The target was an Hpt domain-containing protein from Desulfocapsaceae.

Target sequence: MATAEWNTGCMAIPKEERIEQIQEYLVEKFHLPREQISEMLPNFIGALVSHMDKLDVAFRSGDLIALGRAGHTMKGALLNLGINDCVDIAFELEQKGKAMDTTTDYSALLGELRERLGGLIR

Starting minibinder sequence: SSPARRRRRRAIRKLKRVKRLLRRLIRRLRRRGSRRARRLREVAENLLRTAEEYERYLRRYDDDDAEAEAEAYIEIAGWAYKRIAA

All structures and effects on binding were computed rather than measured, each outcome reflecting how a predictive model judged the interface.

The first mutant carried Y73→N in binder helix 3, where the tyrosine had rested against target F30. It came out far behind the starting design, the initial reference, in the prediction. The binder could no longer be placed reliably, suggesting that a small polar amide was a poor substitute for a ring beside F30.

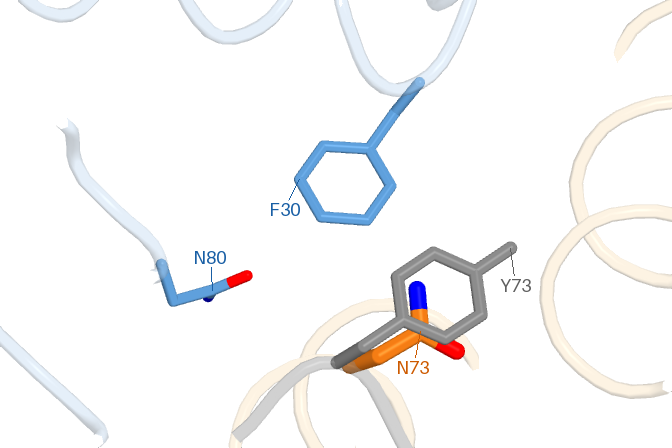
Y73→N near target F30 and N80, with the old side chain in gray, the new one in orange and target residues in blue. Dashes in these pictures mark polar contacts in a single prediction; only those that persist from model to model count as bonds in the text.

The next mutant combined E67→D, A68→K and Y73→H. E67 had hydrogen-bonded to target H72, A68 had lain against that histidine, and Y73 had met target F30. The set was predicted to be severely damaging and gave no dependable binding mode. A shortened acid, a crowding lysine or a more polar ring could each have been responsible.

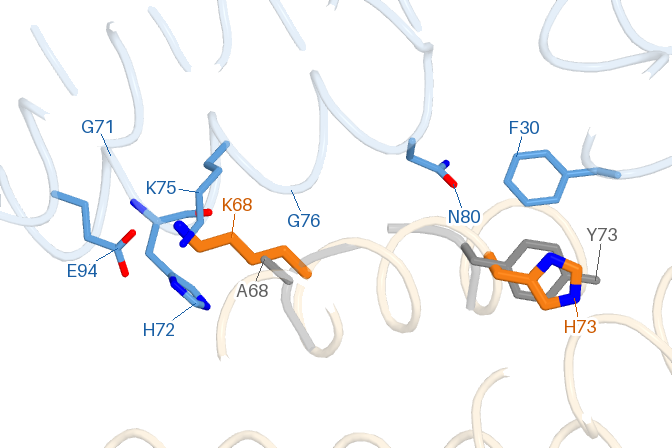
A68→K and Y73→H overlaid on the reference pose, near target F30, H72 and K75.

D65→N and E67→R replaced two acids: D65 had formed a salt bridge with target K75 and touched target L79, while E67 had bonded to target H72. This mutant was predicted to bind far more weakly. Its position was uncertain, plausibly because the patch facing K75 had lost its complementary negative charge.

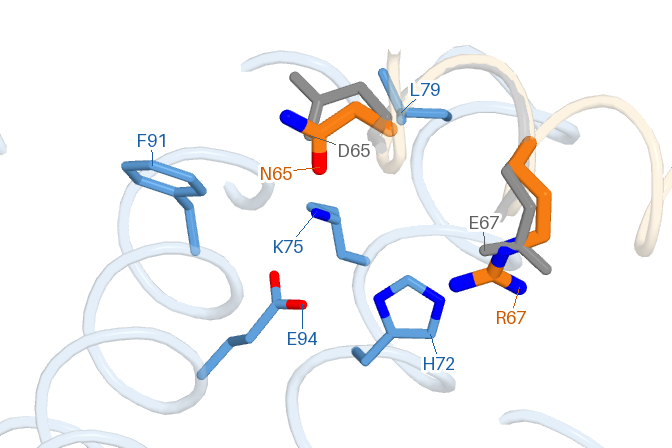
D65→N and E67→R superimposed on the reference pose, beside target H72, K75 and L79.

W79→L reduced a large helix 3 side chain that had contacted target N43 and F44. The edit was computed to be highly favorable, and the mutant became the reference. Leucine stayed against N43, while binder V43 reached target L32 and binder A80 reached target M40. Removing the bulky indole probably let the helices settle better, outweighing the loss of binder Y54's contact with target F30 and binder D64's salt bridge to target K75.

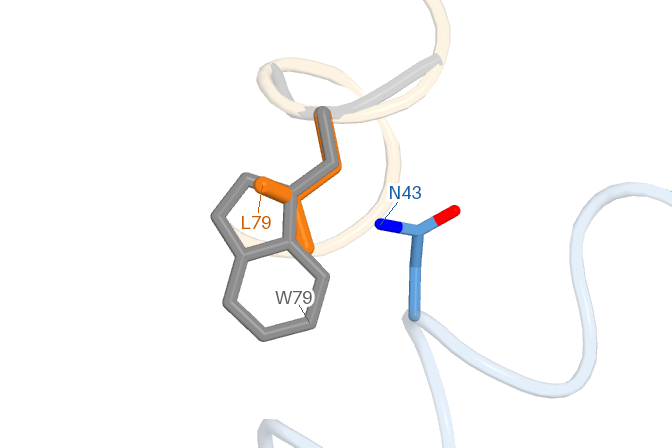
W79→L beside target N43, with the old binder laid onto the new pose.

On this background, E67→R, I76→H and A80→V altered residues that had met target H72, F44 and M40, respectively. The prediction put the mutant far behind, with no well-defined complex. Losing the acid at H72 and bringing a polar ring toward F44 were both plausible causes, although no edit was isolated.

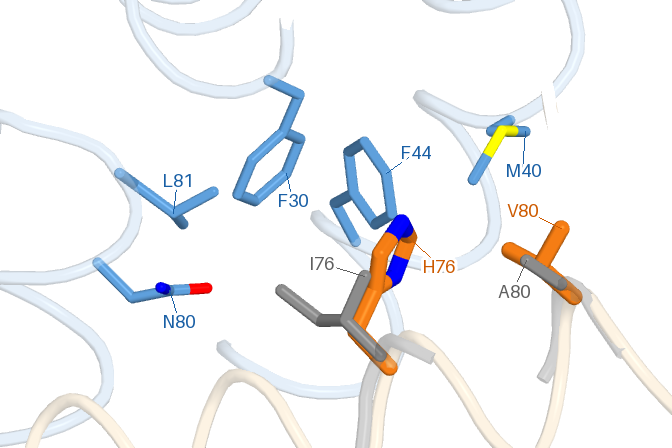
I76→H and A80→V overlaid on the reference pose, among target F30, M40 and F44.

R49→Y, E67→N and E75→S came next. R49 had grazed target H31, and E67 and E75 had hydrogen-bonded to target H72 and H51. Together the edits were computed to be strongly unfavorable. No trustworthy placement emerged, perhaps because the shorter, neutral side chains at 67 and 75 served the histidines less well than glutamate had.

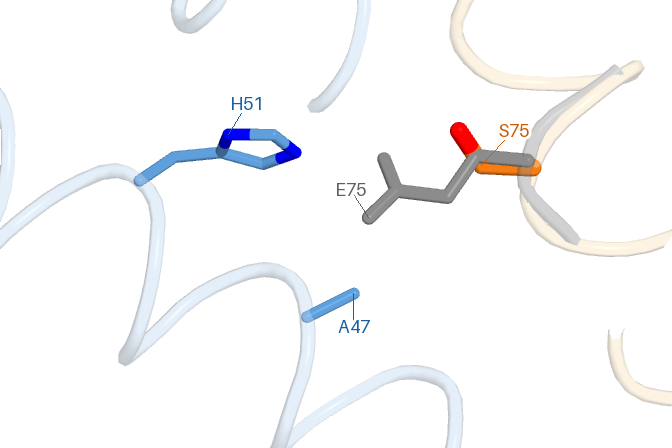
E75→S superimposed on the reference pose, near target A47 and H51.

R7→Q changed a helix 1 residue that had leaned on target H72, and D65→Y changed the salt-bridge partner of target K75. Weaker binding was predicted. Q7 only brushed target H72 and K98, whereas Y65 lay against target K75, L79 and F91, and binder D64 took over the salt bridge. The added aromatic surface apparently did not repay what the original residues had supplied.

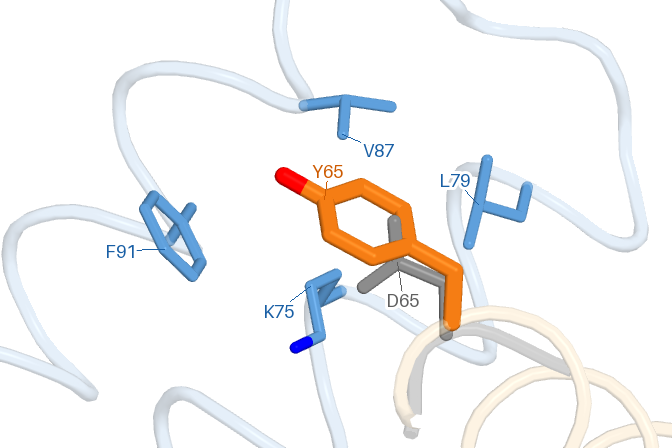
D65→Y with target K75, L79, V87 and F91.

Another mutant joined L47→M, A68→S and A80→Y, at positions that had touched target L32, H72 and M40. It came out far behind in the prediction. S68 hydrogen-bonded to the backbone of target H72 and G76, and Y80 stayed on M40, but M47 had no lasting partner. Binder N46 and R83 also left target H31 and E39, so the new bonds may have come at the cost of the wider fit.

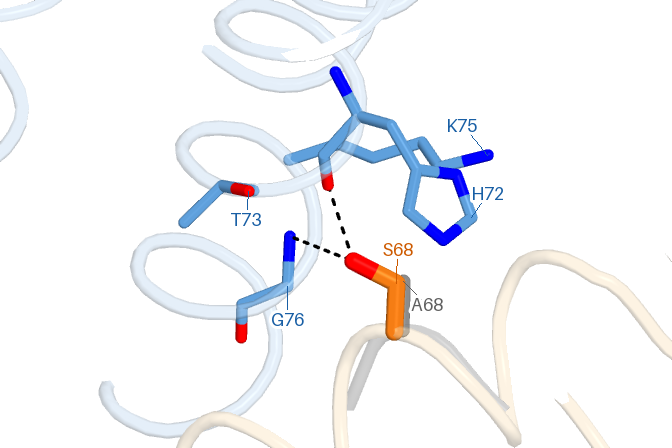
A68→S beside target H72, T73, K75 and G76.

Y54→F, A72→G and Y73→F each removed a small group. Y54 had hydrogen-bonded to target K29 and N80, A72 had sat against target G76 and N80, and Y73 against target F30. The combination was predicted to be advantageous and was carried forward. F54 made no consistent target contact, but F73 retained F30, and the backbones of binder E69 and F73 now hydrogen-bonded to N80. The trimming may jointly have given N80 better access to helix 3.

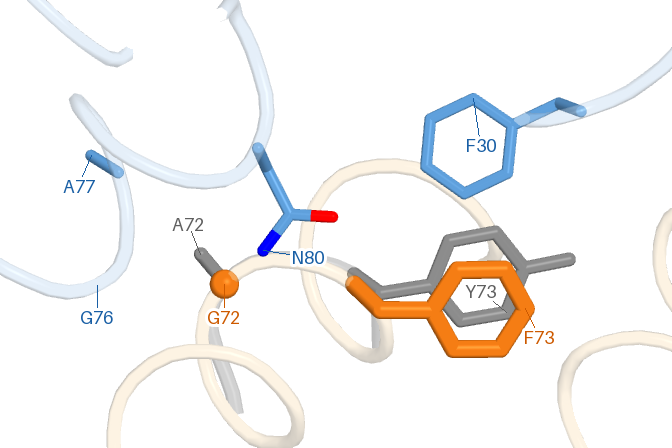
A72→G and Y73→F facing target F30, G76, A77 and N80.

R36→Y, R39→H and E69→H were then applied. R36 had paired with target E39, R39 had skimmed target Q36, and E69 had formed a salt bridge with target K29. The mutant was predicted to bind much more weakly. Binder H39 reached target P33 and H69 kept the backbone bond to target N80, but the salt bridges were gone, which probably contributed to the decline.

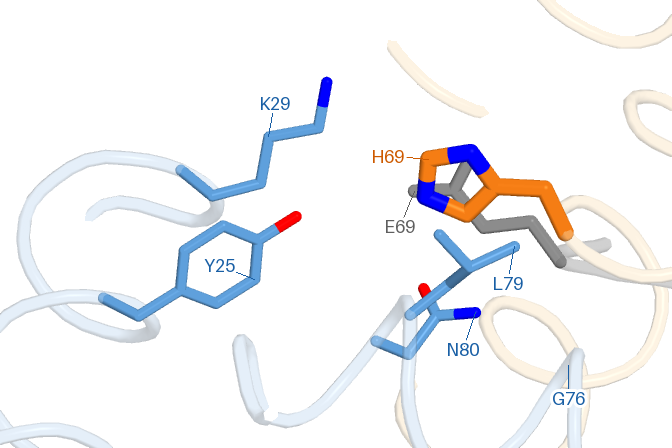
E69→H near target Y25, K29, L79 and N80.

R83→V shortened a residue near the end of helix 3 that had lain along target E39 and M40. This was computed to be unfavorable. Valine kept only M40, suggesting that arginine's reach toward E39, and perhaps its opposite charge, had been useful.

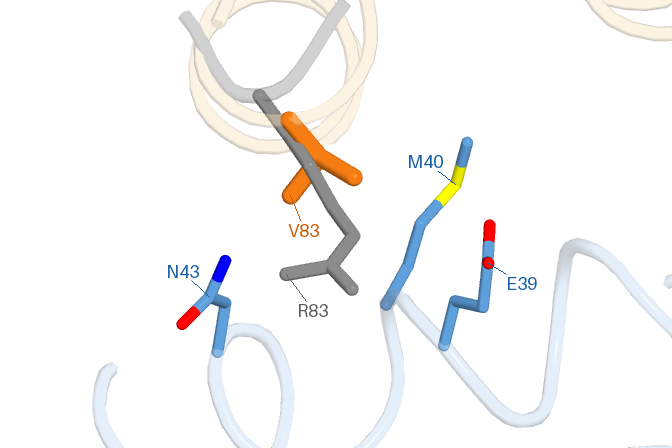
R83→V with target E39, M40 and N43.

L40→F, I76→V and L79→F redistributed hydrophobic bulk. L40 had only just reached target Q36, I76 had contacted target F44 and N80, and binder L79 had contacted target N43 and F44. The mutant fell behind in the prediction. F40 engaged Q36 and F79 added target A47, but V76 lost N80, and binder R36 lost its salt bridge. The larger rings may have unsettled the fit, consistent with the earlier preference for leucine over tryptophan.

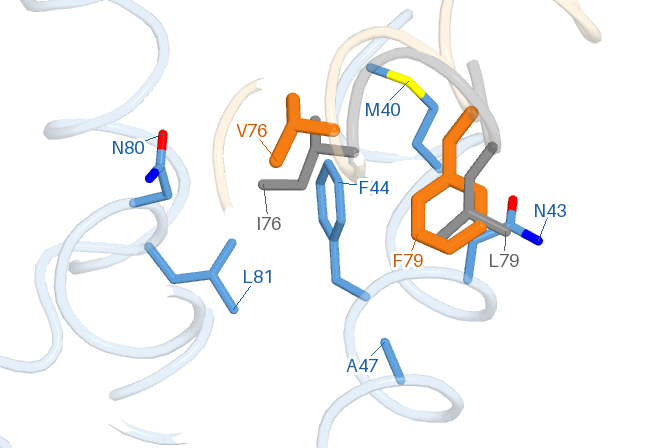
L79→F and I76→V among target N43, F44, A47 and N80.

E69→Q neutralized the partner of target K29, while L79→S replaced the leucine lying on target N43 and F44. The pair was predicted to be very damaging. Q69 preserved the backbone bond to target N80 without the salt bridge, and S79 touched target M40 instead of N43 and F44. Lost charge pairing, lost hydrophobic cover or both could have explained the result.

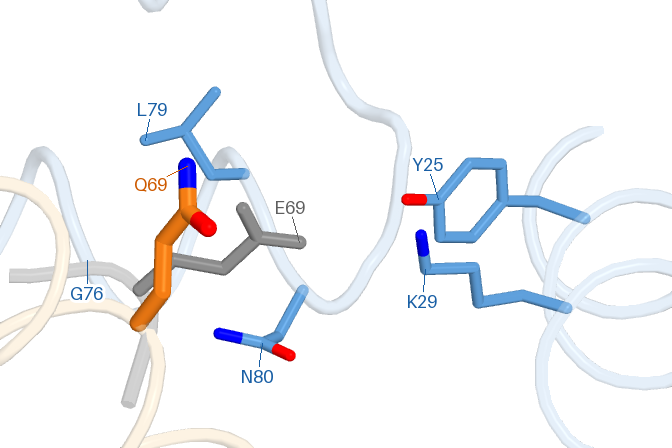
E69→Q beside target K29, L79 and N80.

R39→A and I76→M exchanged an arginine at the fringe of target Q36 and an isoleucine against target F44 and N80. The mutant came out ahead in the prediction and became the reference. M76 spanned target F30 and F44, A39 settled against Q36, and binder E42 met target P33. Binder G72 also gained a backbone bond to N80 as E69 lost its own. Flexible methionine probably suited the space between the rings, and alanine may have let helix 2 approach, though the two effects were not separated.

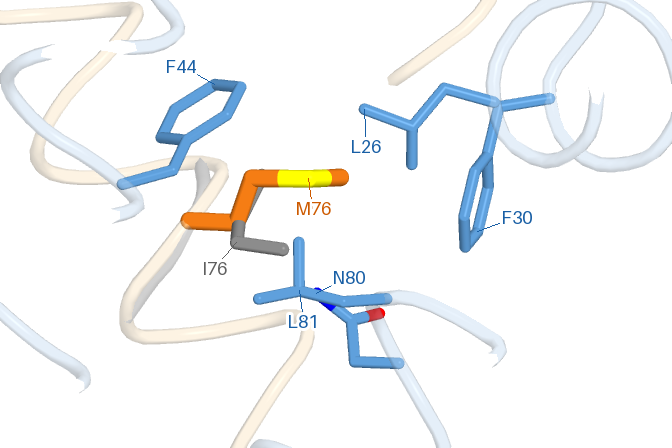
I76→M amid target L26, F30, F44, N80 and L81.

L47→Y enlarged the helix 2 residue that had rested on target L32. It was predicted to weaken binding. Tyrosine still touched L32, but binder R36, A39 and E42 parted from target E39, Q36 and P33, as though the ring had propped that stretch of helix away.

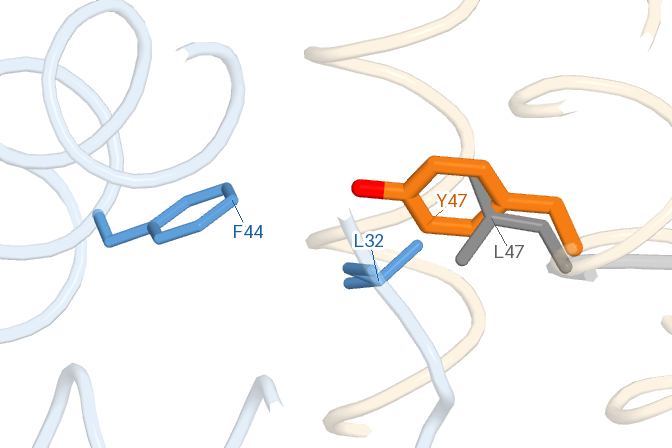
L47→Y near target L32 and F44.

R36→L removed the salt-bridge partner of target E39, and A80→W replaced an alanine by then only marginally in contact with target M40. The edits were predicted to be tolerated, with essentially no change, and the reference was retained. W80 spread across target L32, Q36, I37, M40 and F44, while the salt bridge and the contacts of binder A39 and E42 disappeared, as did G72's backbone bond. Gains and losses may have cancelled.

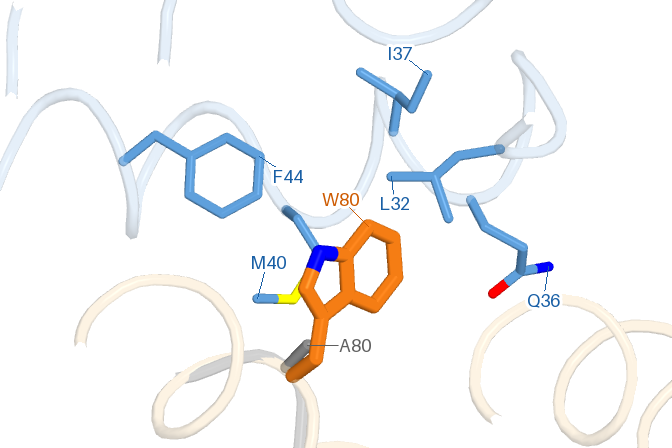
A80→W with target L32, Q36, I37, M40 and F44.

R7→P, A39→V and L47→M changed residues that had lain against target H72, Q36 and L32. The result was computed to be unfavorable. V39 kept Q36, but P7 had no stable partner and M47 scarcely reached L32. These losses were a likely cause, and proline may also have disturbed helix 1.

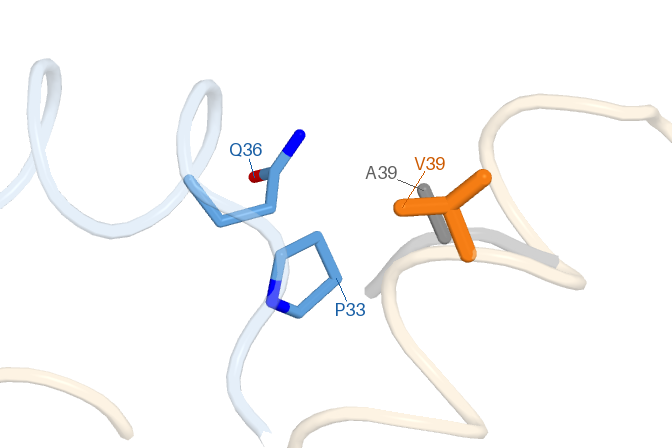
A39→V beside target P33 and Q36.

The best design overall thus carried R39→A, Y54→F, A72→G, Y73→F, I76→M and W79→L. Its interface was modelled with confidence, and it was predicted to bind far more tightly than the starting design.

Final sequence: SSPARRRRRRAIRKLKRVKRLLRRLIRRLRRRGSRRARALREVAENLLRTAEEFERYLRRYDDDDAEAEAEGFIEMAGLAYKRIAA

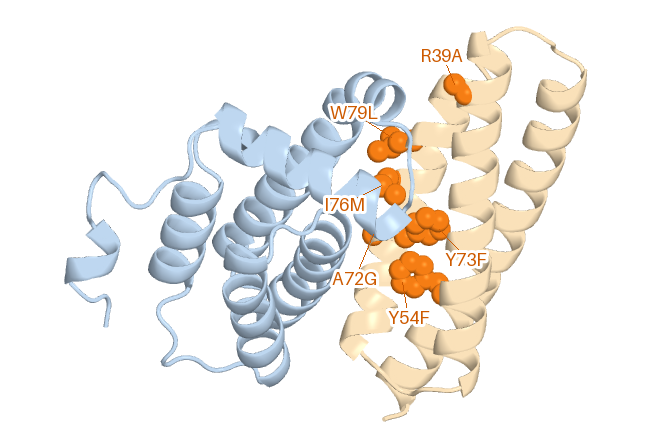
The whole final complex, with the target in pale blue, the binder in pale orange and side chains that differ from the start as orange spheres.

Taken together, the predictions favored a binder whose helix 3 covered target F30 and F44 with well-fitted hydrophobic side chains: an aromatic ring at 73, methionine at 76 and leucine at 79, the last being the only gain traced to a single edit. Small residues at binder 68 and 72 accompanied a close approach to target H72 and N80. Helix 2 supported this face along target F30 to Q36, with alanine at 39, V43, N46, T50 and a leucine at 47.

Around that core, the predictions favored keeping binder D65 and E69 opposite target K75 and K29, binder E67 and E75 opposite target H72 and H51, and the long R83 beside target E39, although the evidence for the acids came entirely from combined edits. They argued against removing those charges, placing small or polar residues such as asparagine, histidine or serine in the hydrophobic core, and using large rings at binder 47 or 79. Tryptophan was accommodated at binder 80 alongside R36→L, but here as elsewhere, extra local contact brought no predicted benefit when the neighboring fit loosened.